# Side-chain replacements in a nanobody against an RCK C-terminal domain

An isoleucine in a loop of the target sat among a tyrosine, an arginine and a tryptophan from the starting nanobody's framework. The target was the RCK C-terminal domain-containing protein of a Clostridiales bacterium.

Target sequence: MKNNKKAEEESESSGKIIIEVPVCADSQIDNKMLKDIKLPENCLVVSIKRGNKEIIPRGNVLIKSGDILILLVNEKEEALMKERLLNMTGKPII

Starting nanobody: QVQLQESGGGLVQAGGSLRLSCAASGSSISDLYAGWYRQAPGKQREFVAISDSSFGVAAGSVKGRFTISRDNAKNTVYLQMNSLEPEDTAVYYCNVRENYDIYWGQGTQVTVSA

In silico complex, binder last:
Amino acid sequence: MKNNKKAEEESESSGKIIIEVPVCADSQIDNKMLKDIKLPENCLVVSIKRGNKEIIPRGNVLIKSGDILILLVNEKEEALMKERLLNMTGKPII
Amino acid sequence: QVQLQESGGGLVQAGGSLRLSCAASGSSISDLYAGWYRQAPGKQREFVAISDSSFGVAAGSVKGRFTISRDNAKNTVYLQMNSLEPEDTAVYYCNVRENYDIYWGQGTQVTVSA
Repeated sequence: MKNNKKAEEESESSGKIIIEVPVCADSQIDNKMLKDIKLPENCLVVSIKRGNKEIIPRGNVLIKSGDILILLVNEKEEALMKERLLNMTGKPII
Repeated sequence: QVQLQESGGGLVQAGGSLRLSCAASGSSISDLYAGWYRQAPGKQREFVAISDSSFGVAAGSVKGRFTISRDNAKNTVYLQMNSLEPEDTAVYYCNVRENYDIYWGQGTQVTVSA
């Protein structure tokens, strides 16, 4: 692998990265099961941080405010994907 | 239903390397996300690495030292672990994701001595 040193930093598989997205109170996904939220295509929750705990992202896990979603997303779509995810996790339902 | 069997764990000195294998049977994993998680004594299971059919990403805490890969012809996922530290001591679990169903192996112990 010619670029194994650079792949070591972020995108060792050249196209996917890990991002963290906090869940705010009264967001669209607060208190919903992971399987029931409609995440954008090409993203996957790989872990959920809740306080000092790390929660396995089974479909029946209820997402709660204060959670940090750890997601796999396409590197080329990082900024757009963050914007879409923050709209789901950061904006209160009015 | 997919079944997973990890192997390759063991005792290794700090600075050493190990390669873990996860053989899948019962179903092809070529179109599934597959990953590695670990659980140290007294701690909760934590994310280590995940791959789709072609590319993998490791968690920041092990980035640059651990690399996930797969051989779809052998229906197998690997975790190459270099520059091991005592803090890497844990049971390592392979998993595959089918939508929101998560299938786990039985785990393989990795112990890193100082």

That isoleucine was I56, with residues numbered sequentially along each chain rather than by an antibody scheme. All structures and binding verdicts here come from predictions of the interface, untested by experiment. Each mutant was compared with the reference, meaning the best design up to that point, and every replacement was in the nanobody.

## R97Y

R97Y, in CDR3, made the nanobody less likely to bind, by the model. Arginine had touched target L44 and hydrogen-bonded to the backbone of target V45. Tyrosine kept only the L44 contact. The pose shifted and the nanobody's Y100 lost its packing against target L34 and G59, suggesting that the ring fitted poorly.

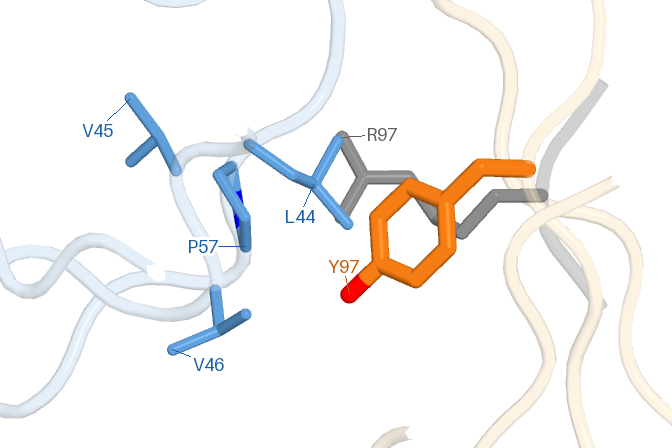
R97Y near target L44 and V45, with the old side chain gray, the new one orange and target residues blue. In every panel, a dashed line is a polar contact in that particular model; some don't hold up in repeat predictions, and the text doesn't count them.

## Y33M

The model rated Y33M, in CDR1, less likely to bind. Methionine reached the same target leucines as tyrosine, L44 and L72, while the nanobody's F55 replaced its V57 against L72. A flexible chain may have covered these leucines less well than a flat ring.

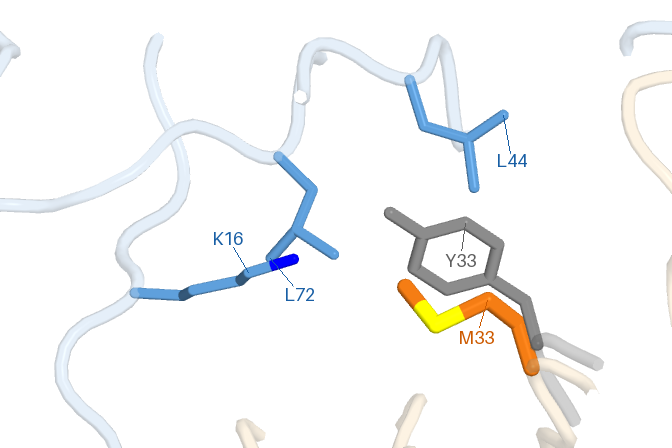
Y33M beside target K16, L44 and L72.

## Y33I

Y33I also lowered the predicted likelihood of binding. The model could not place this mutant confidently, so no new contacts could be read. Isoleucine, short and branched near the backbone, perhaps could not span target L44 and L72.

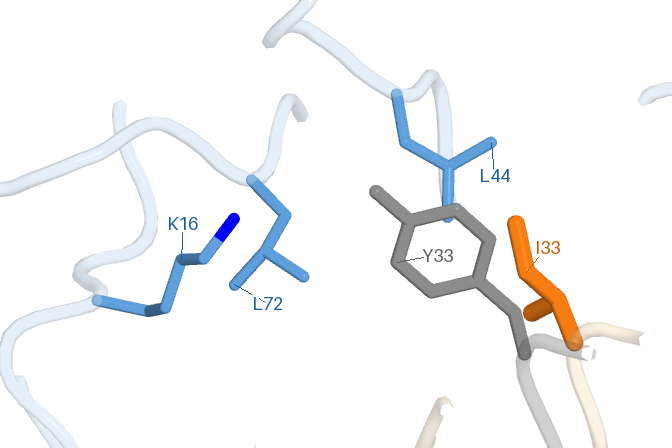
Y33I with target K16, L44 and L72.

## Y33L

With Y33L, binding was less likely, by the model. Leucine touched target L44 but not L72. The nanobody's F55 picked up L72 and its I102 picked up target I56, but its R45 left I56 and its D52 lost a salt bridge to target K16. Hydrophobicity alone seemed insufficient here.

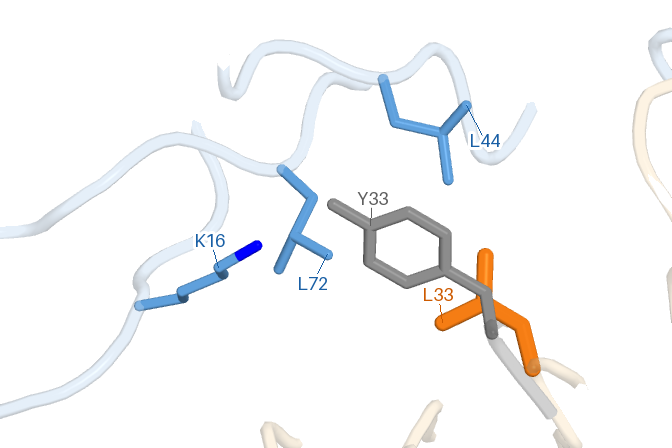
Y33L and target K16, L44 and L72.

## I102V

The CDR3 mutant I102V was predicted to be less likely to bind. Isoleucine had rested against target P57 and R58, whereas valine gave no reliable pose. Being one carbon shorter, it may have left that loop poorly covered.

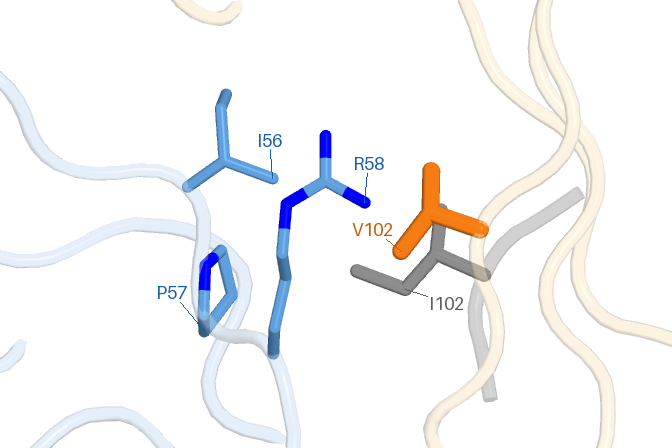
I102V by target I56, P57 and R58.

## Y33R

Y33R left the nanobody less likely to bind in the model. Arginine retained target L44 but missed L72. It had length, but its charged tip was probably a poor partner for leucines.

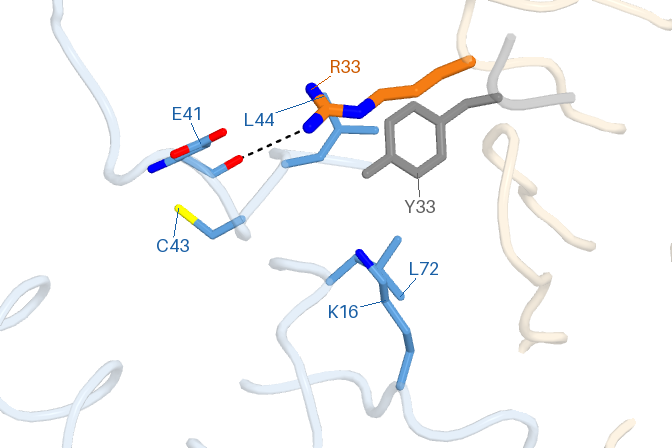
Y33R among target K16, E41, L44 and L72.

## Y100L

Y100L, in CDR3, was about as likely to bind as the reference, by the model. Leucine preserved tyrosine's packing against target L34, K35 and G59, though not the backbone hydrogen bond to G59. The ring and hydroxyl apparently added little in this setting. The reference kept tyrosine.

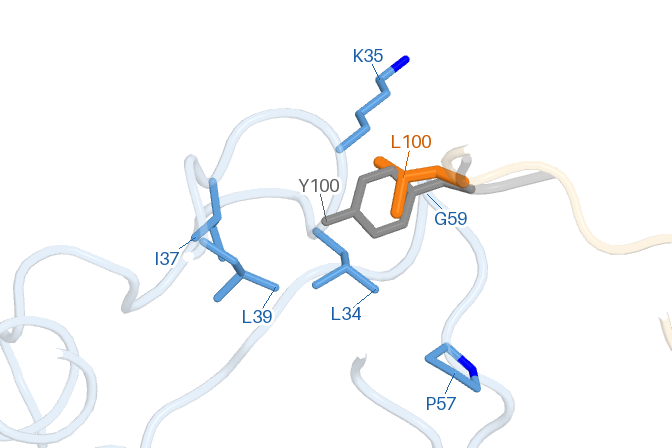
Y100L near target L34, K35 and G59.

## Y33V

The model judged Y33V less likely to bind. Tyrosine's packing on target L44 and L72 gave way to an uncertain pose, as with isoleucine, consistent with a need for more reach.

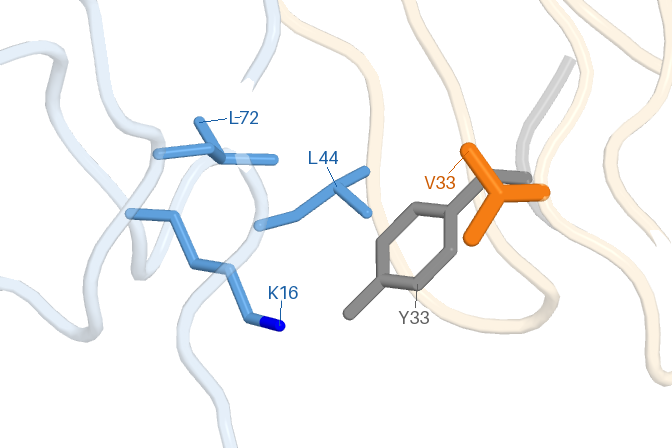
Y33V alongside target K16, L44 and L72.

## G56F

G56F, in CDR2, made predicted binding less likely. Glycine had no consistent contact with the target, and the mutant added a backbone hydrogen bond to target S14. That gain did not explain the result; the loop may have needed glycine's small size or backbone freedom.

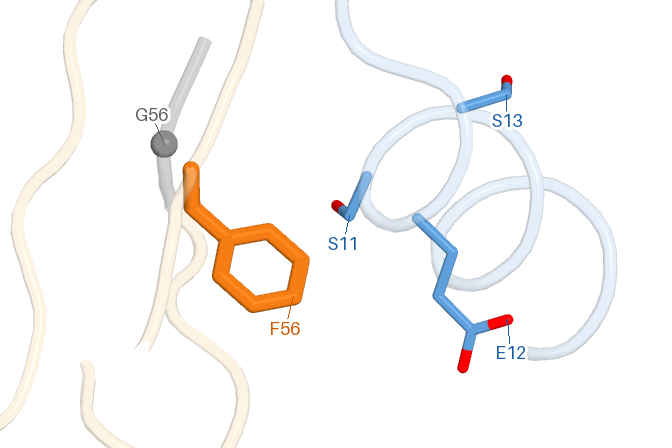
G56F near target S11, E12 and S13.

## V57A

V57A, also in CDR2, was more likely to bind, by the model, and became the reference. Valine had touched target I18 and L72. Alanine gave up L72 and lay along target K16, I17 and I18. The smaller side chain plausibly let CDR2 settle closer to this strand.

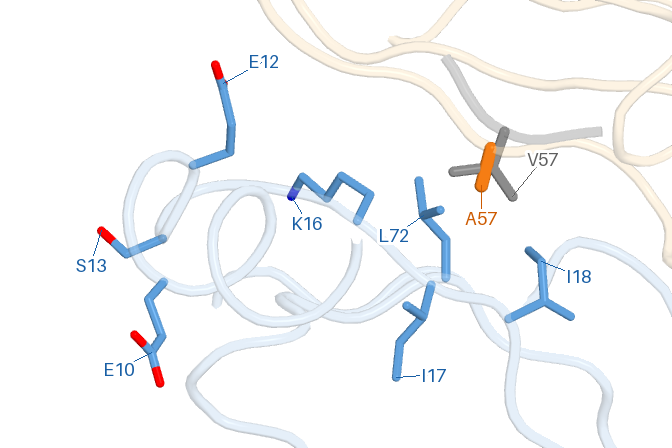
V57A with target K16, I17, I18 and L72.

## Y33V with A57 in place

On the new reference, Y33V was far less likely to bind, according to the model. Again no dependable pose emerged. Alanine at 57 evidently did not make up for losing the tyrosine that bridged target L44 and L72.

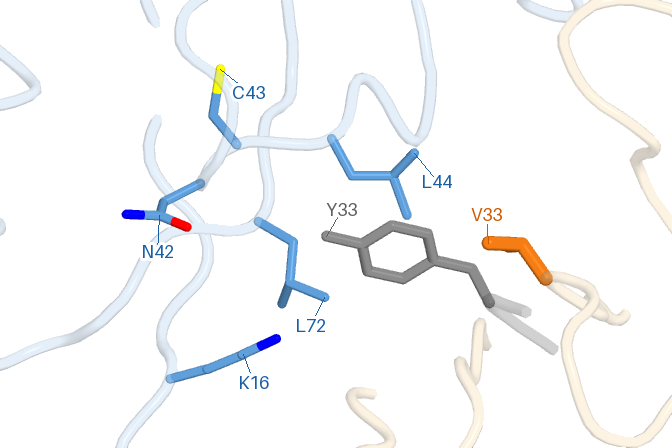
Y33V near target K16, C43, L44 and L72.

## I102L

I102L raised the modelled likelihood of binding and was carried forward with A57. Leucine met target P57 and R58 just as isoleucine had, so the contacts did not explain the gain. Given the valine result, the spot may have preferred bulk farther from the backbone.

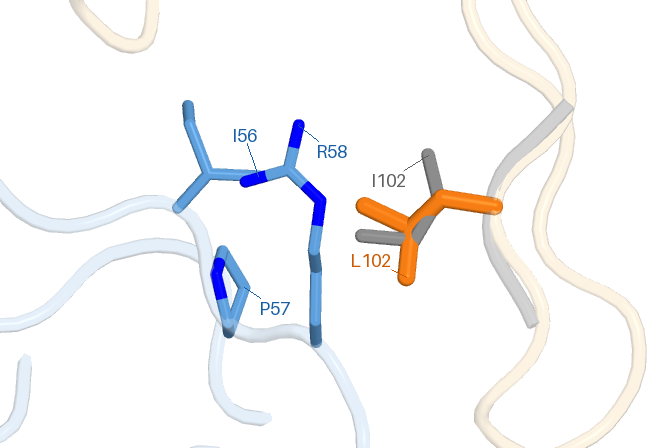
I102L beside target I56, P57 and R58.

## R97N

By the model, R97N was more likely to bind, and it joined A57 and L102 in the reference. Asparagine still touched target L44 but lacked arginine's hydrogen bond to the target V45 backbone. The nanobody's Y100 took over that bond, trading its packing on target K35 and G59 for L39 and L44.

Shortening residue 97 probably made room for the tyrosine, whose ring suited the leucines while its hydroxyl could satisfy the polar backbone. A replacement could thus act through a neighbor.

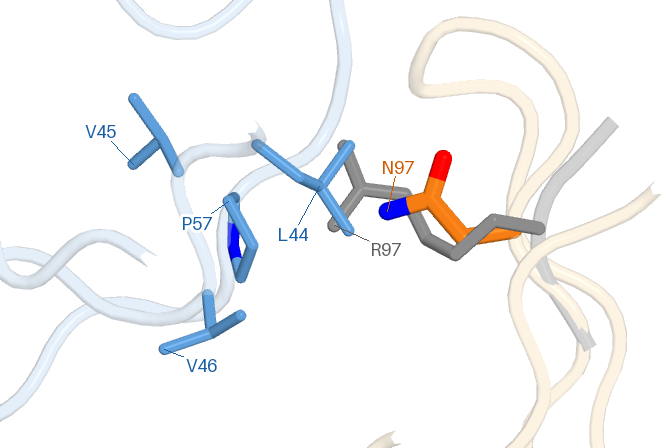
R97N by target L44, V45, V46 and P57.

## N97A

Trimming further with N97A made binding less likely in the model. Asparagine's contact with target L44 disappeared, and alanine found no lasting substitute. The position seemed to need enough side chain to reach L44 without crowding its surroundings.

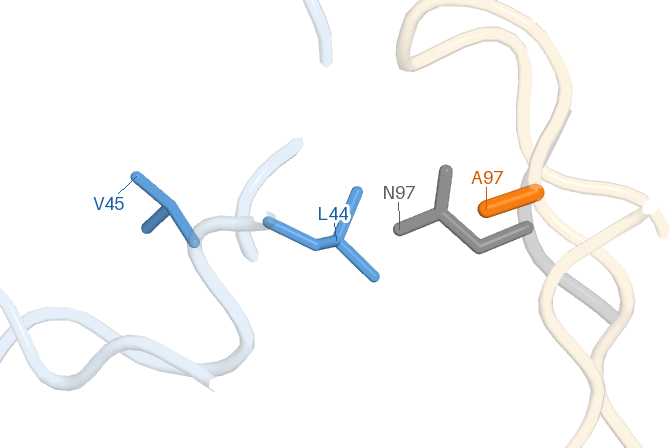
N97A with target L44 and V45.

## G56S

G56S was far less likely to bind, by the model. Glycine had grazed target K16 and L72 in this reference, and serine grazed only K16. The nanobody's Y33 gained a hydrogen bond to K16, while its D52 stopped packing against that lysine. Since both small and large replacements had fared worse, glycine's backbone freedom was a plausible reason.

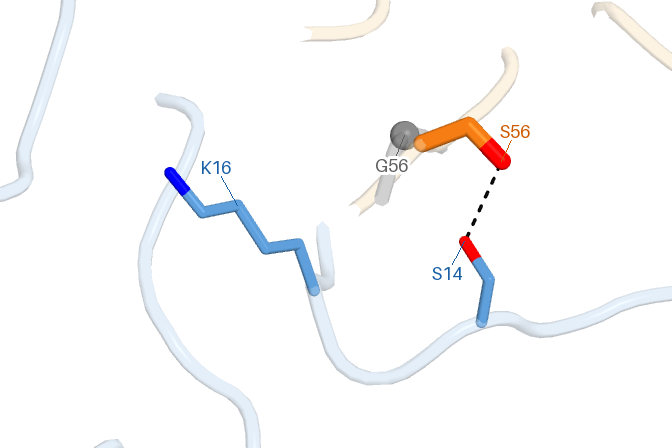
G56S near target S14 and K16.

## Y100Q

The model found Y100Q much less likely to bind. Tyrosine had nestled against target L34, L39, L44 and V45 and hydrogen-bonded to the V45 backbone. Glutamine kept only the backbone-to-backbone bond with target G59. Its polar amide probably could not replace a ring on this hydrophobic patch.

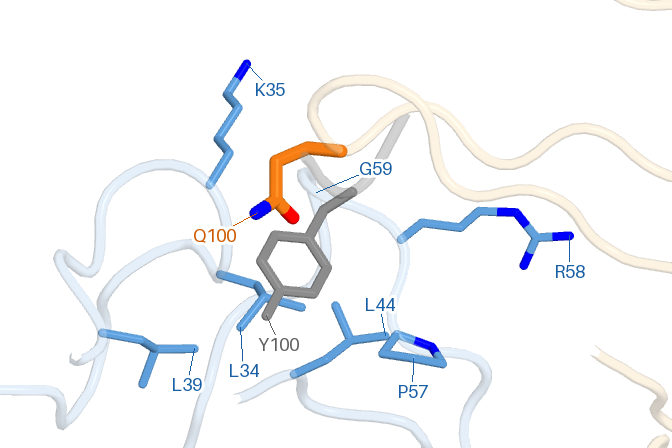
Y100Q among target L34, L39, L44 and G59.

## F55L

F55L, in CDR2, left the predicted likelihood of binding about unchanged, and the reference kept phenylalanine. The ring had rested on target G15, whereas leucine only brushed target S14, G15 and K16. This small, largely polar stretch seemed to have little preference between them.

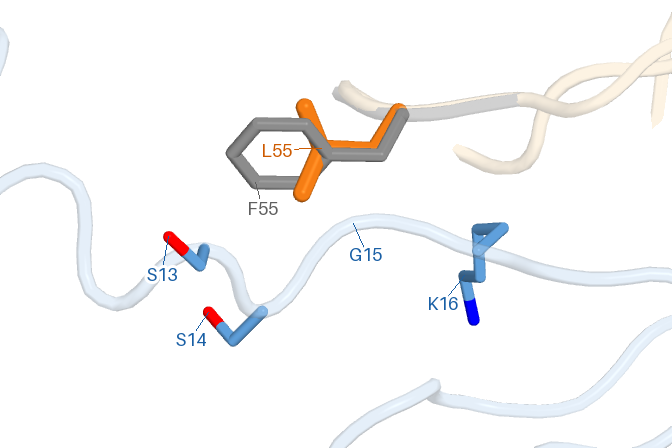
F55L beside target S14, G15 and K16.

## Y100L with N97 in place

This time Y100L was less likely to bind, by the model. Leucine touched target L34, K35 and G59 and kept the G59 backbone bond, but lost L39, L44 and V45, including the hydrogen bond to V45. The nanobody's N97 also left L44. A previously neutral replacement now carried a cost, probably because tyrosine had acquired a larger role beside N97.

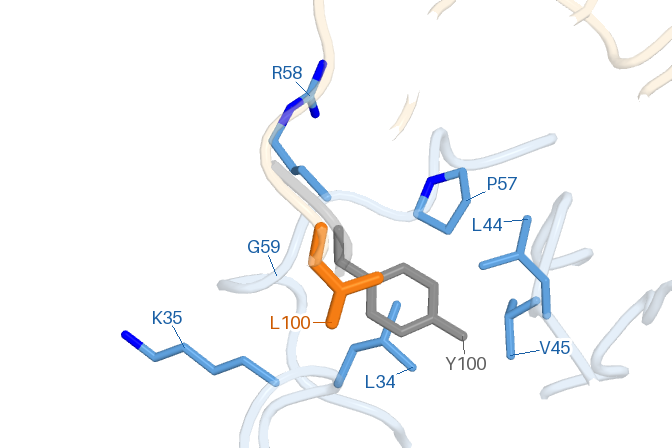
Y100L with target L34, K35, L44, V45 and G59.

## The resulting design

The best design combined V57A, I102L and R97N. It was far more likely to bind than the starting nanobody, by the model, and its interface was predicted with confidence.

Final sequence: QVQLQESGGGLVQAGGSLRLSCAASGSSISDLYAGWYRQAPGKQREFVAISDSSFGAAAGSVKGRFTISRDNAKNTVYLQMNSLEPEDTAVYYCNVNENYDLYWGQGTQVTVSA

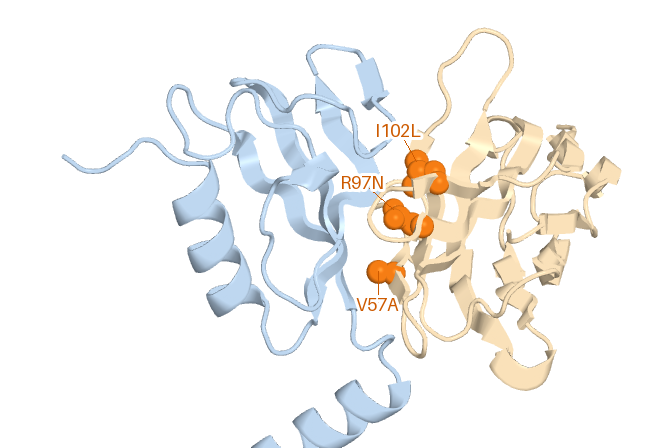
The whole final complex, with the target pale blue, the nanobody pale orange and the side chains that differ from the start as orange spheres.

## What this target wants from a binder

The predictions favored tyrosines against the target's leucines: nanobody Y33 across L44 and L72, and nanobody Y100 against L34, L39 and L44, hydrogen-bonded to the V45 backbone. Asparagine at nanobody position 97 appeared to accommodate Y100 while still reaching the target. At nanobody position 102, leucine best suited target P57 and R58.

In CDR2, the model preferred glycine at 56 and alanine at 57, the latter lying along target K16 to I18. Position 55 accepted phenylalanine or leucine.

Other predicted contacts were retained but never tested by replacement. The nanobody's Y37, R45 and W104 surrounded target I56, its F47 and I50 covered target V46, and its D52 formed a salt bridge with target K16.

The predictions argued against aliphatic residues or arginine at nanobody position 33, phenylalanine or serine at 56, tyrosine or alanine at 97, valine at 102, and glutamine or leucine at 100 once N97 was present.